# Substitutions in an antibody Fv modelled against a DUF192 domain-containing protein

Target, a DUF192 domain-containing protein from Bacillota: MRIINRTKAAVLADNVEVAETWVTRLRGLMFRDRLQEKHCLILKPCNSIHTCFMRFNIDVLFVGDEGEILYLLENMPPFRFSPIVRKARFIIELPAHTISLTGTSLGDRLSNLKE

Starting Fv, with heavy chain (HC) and light chain (LC) each numbered sequentially: VH: QVQLVQSGAEVKKPGSSVKVSCKASGYTSSFNGIHWVRQAPGQGLEWIGYIILVSGDTEYNQKFKDKATITADESTNTAYMELSSLRSEDTAVYYCARYQRYTFYWGQGTLVTVSS VL: DIQMTQSPSTLSASVGDRVTITCSASSSINHLHWYQQKPGKAPKLLIYTASNLASGVPARFSGSGSGTEFTLTISSLQPDDFATYYCHQTHDPHSTFGQGTKVEVK

Modelled complex:
């Protein structure tokens, strides 16, 4: 499965992990050594995150009902909290610098992730 | 550091075809689109189309849909553009560009000259 | 398609002049870039996303604007700045360029 930024004609990830339970969403990427290039974690449903006990920086996308990017955080360090993005349906956690490398921006449309 | 290296200049007769290559080297992602842009002598820049190397997805400017065919070889990180039924007005410098960090990073350009 | 219109098409200026080039989009866009091009060379990025100076570009270059109206400014023109300038939108996959502005010696 690939996550594509349709607006920028770029692939964000080709290895997708989904956290759908409250336990897996809470754990997220905690205690991992890294997130490999072109890997991502989707937290669904979710509209805010923390990076407590993480060992590396990440990029974060807050995604709405129609696959639109509502908010983003670049290079978010460990031990930080995001704002609550009320309209976000899920969150995509990506390796640091993925947003800048792909030119991903607010309002971009991602691949259809319904289902 | 990402570099785009294009094939060398070509001189072609009207009615023939040409295939220009664009190899991405250095650290790069085949996940970013490779775009093709032309510049006729003394003219501005015109977008032709793109390909995403890993998926093969393409998009074309309608003006060039019957003129250009964009393909890729993911295993070599190379994009190709073939121009068919060449005419003298197809004489131009053809650039490939990678969309990254919000903008284009350009190859050196390939001059295609169509003359009898 | 999003049409990009630059003004002026040609500009005559002297070293030391303040130069302003404008670019208008036919609809609101979120990403506009400015390039410099000299004969026989590929375009060189100056400004990305309206106002961000690209690495290695002199501070005399600046960009501003949003929505449909964008401006490139050279605060004090230098001999190396005589070139053609293009605006470029990457709001959607079918990116488009302005027609170019040639800055030449007065």
């Amino acid at each position: 499965m690939r996550i594509i930024n349709r607006t920028k004609a770029a692939v964000l990830a080709d290895n997708v992990e989904v956290a759908e339970t409250w336990v897996t969403r809470l754990r997220g990427l905690m205690f991992r050594d890294r997130l490999q290039e072109k890997h991502c974690l989707i937290l669904k449903p979710c509209n805010s995150i923390h990076t407590c006990f993480m060992r590396f920086n990440i990029d974060v996308l807050f995604v709405g009902d129609e696959g639109e990017i509502l908010y983003l955080l670049e290079n978010m360090p460990p031990f930080r909290f995001s704002p609550i993005v009320r309209k976000a349906r899920f969150i995509i956690e990506l390796p640091a610098h993925t947003i800048s490398l792909t030119g991903t921006s607010l309002g971009d449309r991602l691949s259809n992730l319904k289902e | 550091q990402v570099q785009l290296v294009q094939s060398g200049a070509e001189v072609k007769k009207p009615g023939s075809s040409v295939k220009v290559s664009c190899k991405a080297s250095g650290y790069t992602s085949s996940f970013n689109g490779i775009h093709w842009v032309r510049q006729a002598p003394g003219q501005g820049l015109e977008w032709i189309g793109y390909i995403i190397l890993v998926s093969g997805d393409t998009e074309y400017n309608q003006k060039f849909k019957d003129k250009a065919t964009i393909t890729a070889d993911e295993s070599t990180n190379t994009a190709y553009m073939e121009l068919s039924s060449l005419r003298s007005e197809d004489t131009a410098v053809y650039y490939c560009a990678r969309y990254q960090r919000y903008t284009f990073y350009w190859g050196q350009g390939t001059l295609v000259t169509v003359s009898s | 398609d999003i049409q990009m219109t630059q003004s002026p098409s040609t500009l005559s200026a002297s070293v030391g002049d303040r130069v302003t080039i404008t670019c208008s989009a036919s609809s609101s866009i979120n990403h506009l870039h400015w390039y410099q091009q000299k004969p026989g060379k590929a375009p060189k990025l100056l400004i990305y996303t309206a106002s961000n100076l690209a690495s290695g570009v002199p501070a005399r270059f600046s960009g501003s604007g949003s929505g449909t109206e964008f401006t490139l400014t050279i605060s004090s023109l230098q001999p190396d700045d005589f070139a053609t300038y293009y605006c470029h939108q990457t709001h959607d996959p079918h990116s488009t360029f302005g027609q170019g502005t040639k800055v030449e010696v007065k």

All structures and outcomes described here were computed, and none was measured in an experiment.

## HC Arg101 to Asp

Changing HC Arg101 to Asp was predicted to be deleterious. In the parent, this CDR-H3 arginine lay against target Leu101 and shared a backbone hydrogen bond with target Ser100. With aspartate, the Fv could not be placed reliably, so there were no new contacts to compare. A short, charged side chain may be a poor replacement for arginine's long aliphatic stem beside a leucine. The starting design remained the parent.

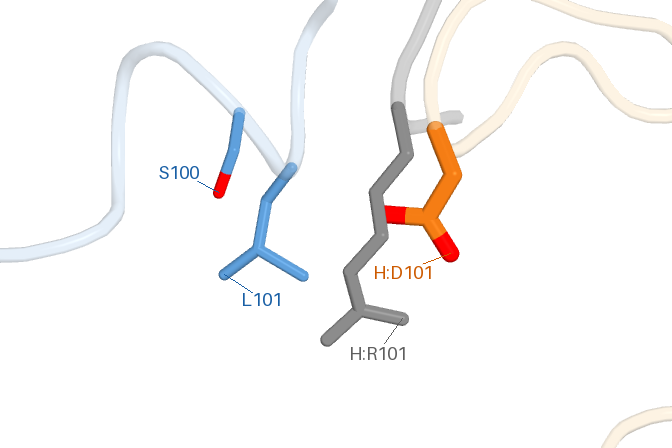
HC Arg101 to Asp near target Ser100 and Leu101, with the old side chain gray, the new one orange and target residues blue. The close-ups each come from a single predicted structure, whose polar contacts are dashed; some don't hold up in repeat predictions, and the text doesn't count them.

## LC Pro93 to Leu

The modelled interaction got stronger when LC Pro93, in CDR-L3, became Leu. Both residues rested against target Thr7, and elsewhere HC Arg101 lost its backbone hydrogen bond with target Ser100, so the contacts offered no clear reason for the gain. Leucine may fit the threonine's methyl group more closely, or let the loop relax. This design became the parent.

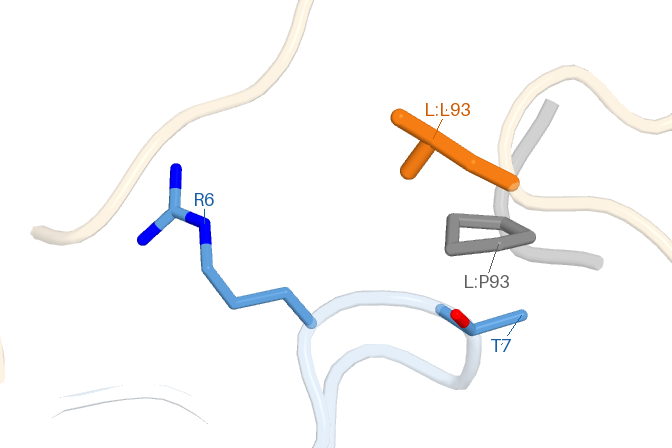
LC Pro93 to Leu near target Arg6 and Thr7, with the old binder laid onto the new pose.

## HC Asn32 to Phe

HC Asn32 to Phe was predicted to be strongly beneficial. In the parent, the CDR-H1 asparagine only grazed target Ala9, Ala10, Leu101 and Thr102. Phenylalanine settled against Ala10, Leu101 and Thr102, and HC Gln100 also came into contact with target Leu101.

This patch offers mostly nonpolar surface where a strand meets a helix. The ring probably filled space that the small amide had left open, burying that surface. Since this was the only substitution, the gain could be assigned to it, and it was carried forward.

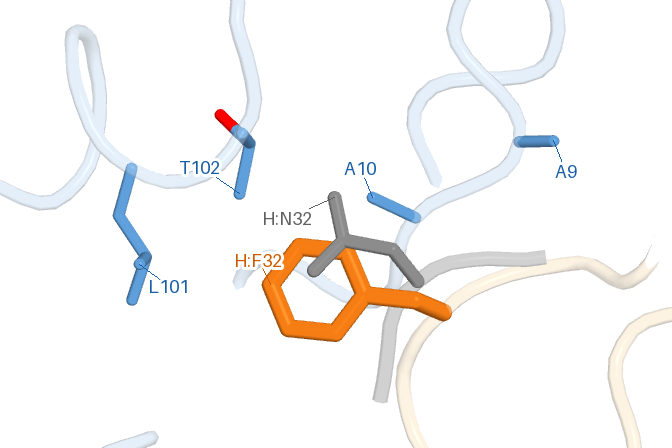
HC Asn32 to Phe among target Ala9, Ala10, Leu101 and Thr102.

## HC Arg101 to His, LC His31 to Ser and LC His94 to Pro

Together, HC Arg101 to His, LC His31 to Ser and LC His94 to Pro strengthened the modelled interaction. HC His101 kept the arginine's contact with target Leu101, though not the backbone hydrogen bond that it made to that leucine in this parent. In CDR-L1, LC His31 had leaned on target Ser105, whereas serine only brushed target Lys8 and Ser105. Neither residue at LC position 94 touched the target consistently.

These contacts did not explain the improvement, and no single substitution could be credited. All three were kept.

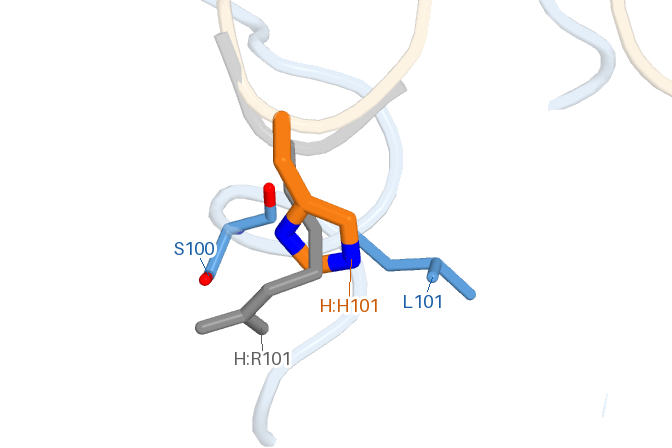
HC Arg101 to His beside target Ser100 and Leu101.

## HC Phe31 to Asp and HC Phe104 to Ser

Pairing HC Phe31 to Asp with HC Phe104 to Ser was predicted to be beneficial. Like the phenylalanine, HC Asp31 touched target Val11 and Lys38 and made a backbone hydrogen bond with Val11, but it added a salt bridge to Lys38. HC position 104 had no lasting target contact before or after.

Elsewhere, HC Ile52 reached target Ile4, and LC Ser31 hydrogen-bonded to target Lys8. HC Phe32, HC Tyr99 and HC Tyr102 lost contact with target Leu101, Lys8 and Gly103, respectively. An acid suits a neighbouring lysine, but with paired substitutions and so much rearrangement, the salt bridge could not be given the credit. This design became the parent.

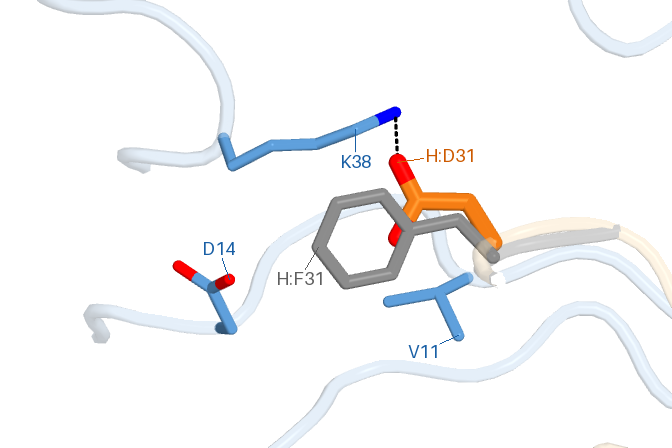
HC Phe31 to Asp near target Val11, Asp14 and Lys38.

## LC Thr90 to Ser and LC Asp92 to Ala

LC Thr90 to Ser with LC Asp92 to Ala, both in CDR-L3, was predicted to be neutral. Serine preserved the threonine's contact with target Lys8, including a hydrogen bond made through the LC backbone. LC position 92 only skimmed target Thr7 with either side chain. Neither the lost methyl group nor the lost charge appeared important, and the parent was retained.

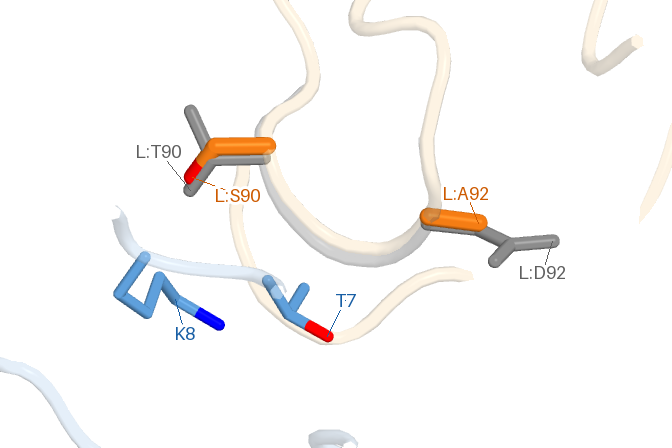
LC Thr90 to Ser and LC Asp92 to Ala beside target Thr7 and Lys8.

## HC Ser29 to Asn and LC Thr90 to Ser

The modelled interaction was essentially unchanged by HC Ser29 to Asn with LC Thr90 to Ser. HC position 29, in CDR-H1, made no persistent target contact as either residue, and LC Ser90 again held target Lys8 as threonine had. Neither substitution was kept.

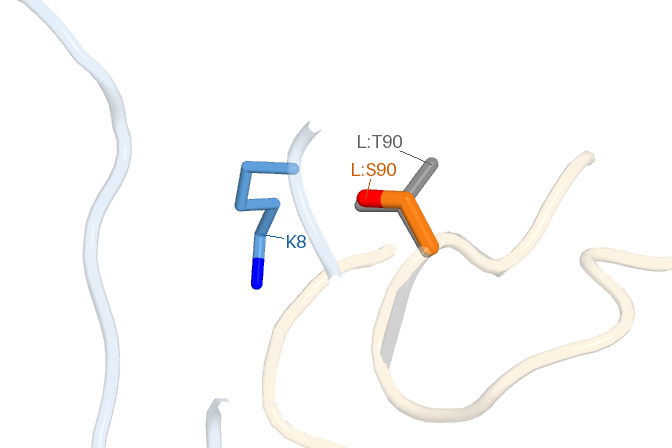
LC Thr90 to Ser next to target Lys8.

## HC Ser55 to Thr and LC Leu93 to Asp

With HC Ser55 to Thr and LC Leu93 to Asp, the modelled interaction became much weaker. HC Thr55, in CDR-H2, pressed against target Arg2, which serine had scarcely reached. LC Asp93 gave up the leucine's contact with target Thr7 and formed a salt bridge with target Arg6.

The pose shifted. HC His35 gained contacts with target Thr7 and Ala9, and HC Tyr50 lay against target Arg6 but lost its hydrogen bond to that residue's backbone. HC Asp31 and HC Phe32 no longer nestled against target Val11 and Ala10, respectively. The new contacts apparently could not compensate for a disturbed CDR-H1, though either substitution might have caused the shift. The parent stood.

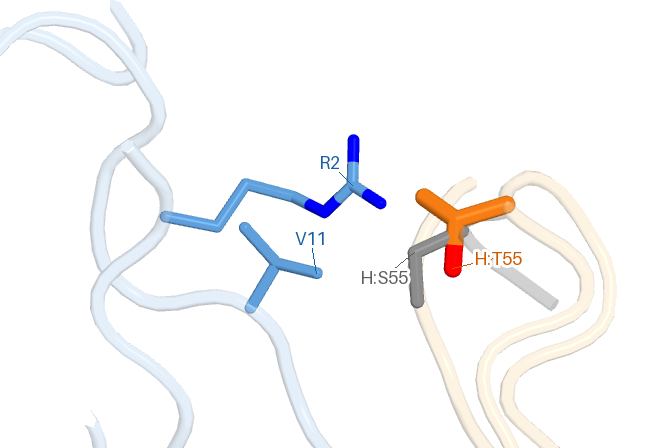
HC Ser55 to Thr with target Arg2 and Val11, the old binder laid onto the new pose.

## HC Asp31 to Asn and HC Ser55 to Ala

HC Asp31 to Asn combined with HC Ser55 to Ala had a neutral predicted effect. Asparagine lost target Lys38, salt bridge included, but kept both the contact and the backbone hydrogen bond with target Val11. Alanine, like serine, only grazed target Arg2 and Ile4. Unless the substitutions offset each other, the salt bridge was therefore dispensable. The parent was unchanged.

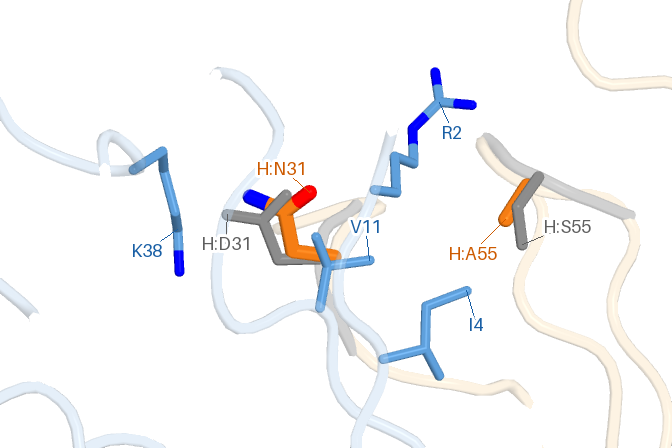
HC Asp31 to Asn and HC Ser55 to Ala with target Arg2, Ile4, Val11 and Lys38.

## HC Asp31 to Met, HC His35 to Arg and HC Ser55 to Trp

The combination of HC Asp31 to Met, HC His35 to Arg and HC Ser55 to Trp was predicted to be strongly deleterious. In the parent, HC Asp31 engaged target Val11 and Lys38, while HC His35 lay at the fringe of target Ala9, and HC Ser55 at that of target Arg2 and Ile4. The new design yielded no dependable pose. Every replacement was larger, so crowding was plausible, but its source could not be identified. All three were discarded.

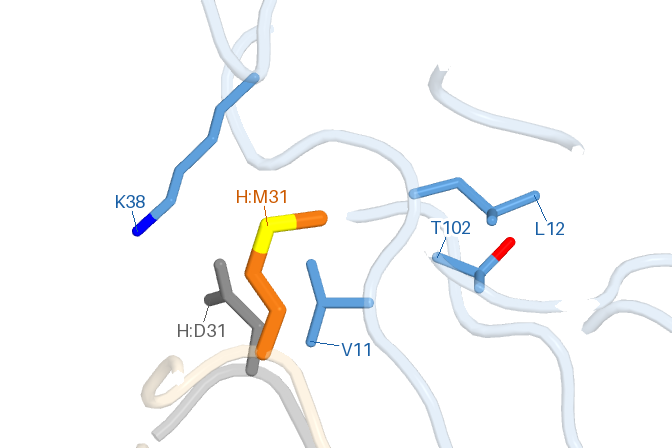
HC Asp31 to Met near target Val11, Leu12, Lys38 and Thr102.

## HC Gly33 to Tyr and HC Ile52 to Leu

Changing HC Gly33 to Tyr and HC Ile52 to Leu greatly weakened the modelled interaction. The glycine had shared a backbone hydrogen bond with target Ala9, and tyrosine touched that residue without making the bond. Leucine lost the isoleucine's hold on target Ile4 and Ala9.

The pose moved, separating HC Asp31 from target Val11 and HC Phe32 from target Ala10. Glycine probably let CDR-H1 approach the target strand closely enough to pair backbones, although the leucine may also have contributed to the loss. The parent was kept.

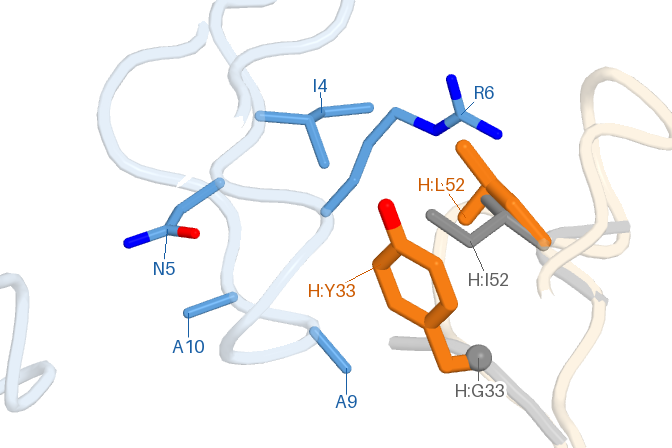
HC Ile52 to Leu and HC Gly33 to Tyr with target Ile4, Asn5, Arg6, Ala9 and Ala10, the old binder laid onto the new pose.

## HC Gly33 to Phe, HC Asp57 to Phe and LC Thr90 to Lys

HC Gly33 to Phe, HC Asp57 to Phe and LC Thr90 to Lys were together predicted to be highly deleterious. HC Phe33 spread across target Ile4, Ala9, Ala10 and Val11 but lacked the backbone bond to Ala9. HC Phe57 kept the aspartate's contact with target Ile4 and added target Arg6 and Leu113. LC Lys90 lost the hydrogen bond to target Lys8, whose positive charge may have repelled it.

In the shifted pose, HC Tyr102 met target Leu101, but HC Asp31 lost its backbone bond with target Val11, and HC Phe32 left target Ala10 and Thr102. Extra nonpolar contact seemed a poor trade for the original fit, and the design was dropped.

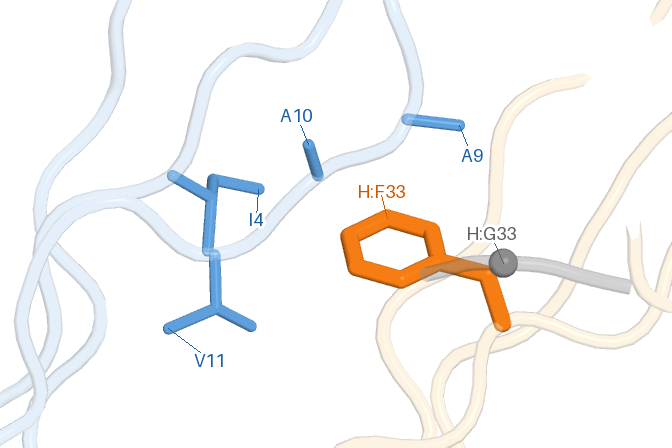
HC Gly33 to Phe against target Ile4, Ala9, Ala10 and Val11.

## HC Phe32 to Tyr, HC Asp57 to Trp and LC Thr90 to Asp

The predicted effect of HC Phe32 to Tyr, HC Asp57 to Trp and LC Thr90 to Asp was neutral. Tyrosine kept the ring against target Ala10 and Thr102 and added a hydrogen bond to the backbone of target Leu101. Tryptophan touched target Arg6 and Ser111 as well as Ile4, and LC Asp90 preserved the contact and backbone bond with target Lys8.

HC Ile52 and HC Glu59 gained contact with target Ala10 and Arg6, respectively, while LC Ser31 lost its hydrogen bonds to target Lys8 and Ser105. Gains and losses may have cancelled, and the parent stayed.

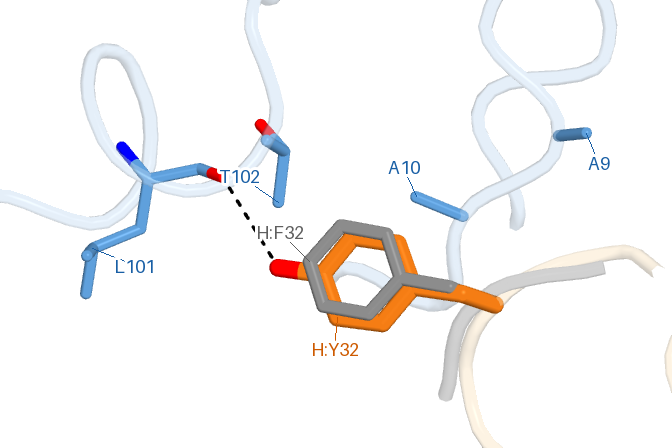
HC Phe32 to Tyr among target Ala9, Ala10, Leu101 and Thr102.

## LC Thr90 to Ser

On its own, LC Thr90 to Ser left the modelled interaction about as strong as before. The contact and backbone hydrogen bond with target Lys8 persisted, supporting the inference that threonine's methyl group added little. The parent kept its threonine.

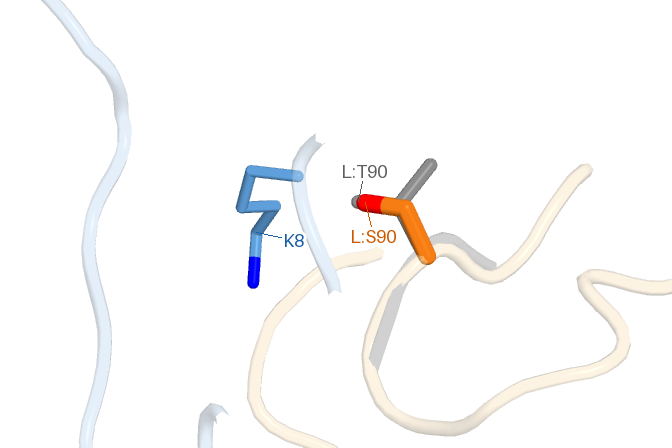
LC Thr90 to Ser beside target Lys8.

## HC Gly33 to Pro

HC Gly33 to Pro was predicted to be deleterious. Proline touched target Ala9 but did not make the backbone hydrogen bond. HC Asp31 also lost its backbone bond with target Val11, and HC Phe32 slipped off target Ala10 and Thr102.

Proline has no amide hydrogen to donate and restricts the backbone. Since tyrosine and phenylalanine accompanied similar losses, the likely common cause was that these side chains obstructed close pairing with the target strand. Glycine was retained.

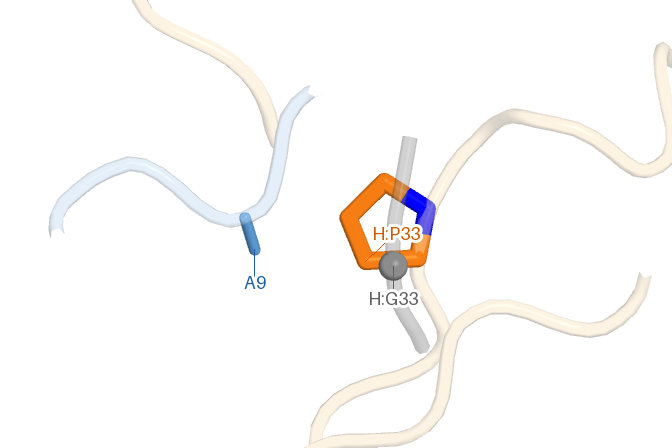
HC Gly33 to Pro next to target Ala9.

## HC Asp57 to Val

Replacing HC Asp57 with Val was predicted to be neutral. Both side chains rested on target Ile4, and making this CDR-H2 contact more hydrophobic brought no evident benefit. The parent was not replaced.

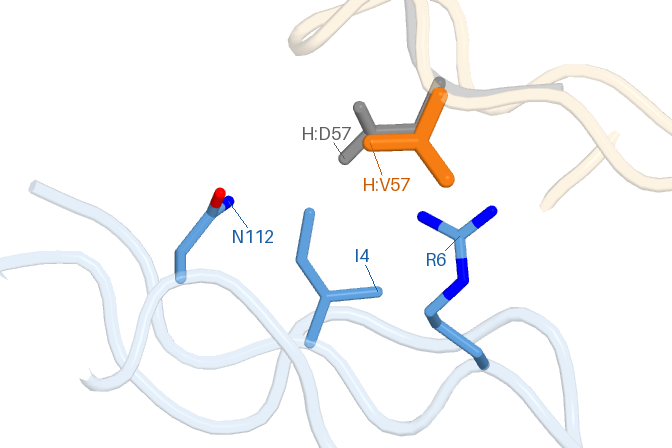
HC Asp57 to Val near target Ile4, Arg6 and Asn112.

## The best design

The best design was the parent established by HC Phe31 to Asp and HC Phe104 to Ser. It also carried HC Phe32, HC His101, LC Ser31, LC Leu93 and LC Pro94. Its interface was modelled with confidence, and its predicted interaction was much stronger than that of the starting design.

Its sequence was: VH: QVQLVQSGAEVKKPGSSVKVSCKASGYTSSDFGIHWVRQAPGQGLEWIGYIILVSGDTEYNQKFKDKATITADESTNTAYMELSSLRSEDTAVYYCARYQHYTSYWGQGTLVTVSS VL: DIQMTQSPSTLSASVGDRVTITCSASSSINSLHWYQQKPGKAPKLLIYTASNLASGVPARFSGSGSGTEFTLTISSLQPDDFATYYCHQTHDLPSTFGQGTKVEVK

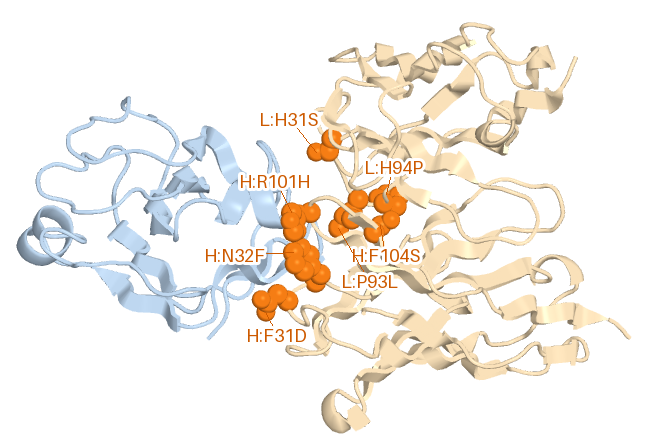
The whole final complex, with the target pale blue, the binder pale orange and side chains that differ from the start shown as orange spheres.

## What this target wants from a binder

The predictions favored a CDR-H1 backbone paired with target Ala9 and Val11, with glycine at HC position 33 and an aromatic ring at HC position 32 against target Ala10 and Thr102. HC position 31 accepted Asp or Asn, so its backbone bond appeared more important than its charge.

Around this core, the favored design placed LC Leu93 on target Thr7, HC His101 on target Leu101, and HC Ile52 on target Ile4 and Ala9. HC Tyr50 and HC Glu59 held target Arg6, although neither was varied. LC Ser31 hydrogen-bonded to target Lys8 and Ser105, and LC position 90 kept its backbone bond to target Lys8 as Thr, Ser or Asp. HC position 57 was permissive.

The predictions argued against replacing HC Gly33 or putting Asp at HC position 101. Asp at LC position 93, Lys at LC position 90, Leu at HC position 52 and added bulk at HC positions 35 and 55 were suspect, but appeared only in combinations. No new salt bridge or nonpolar contact was predicted to make up for pulling CDR-H1 off the target strand.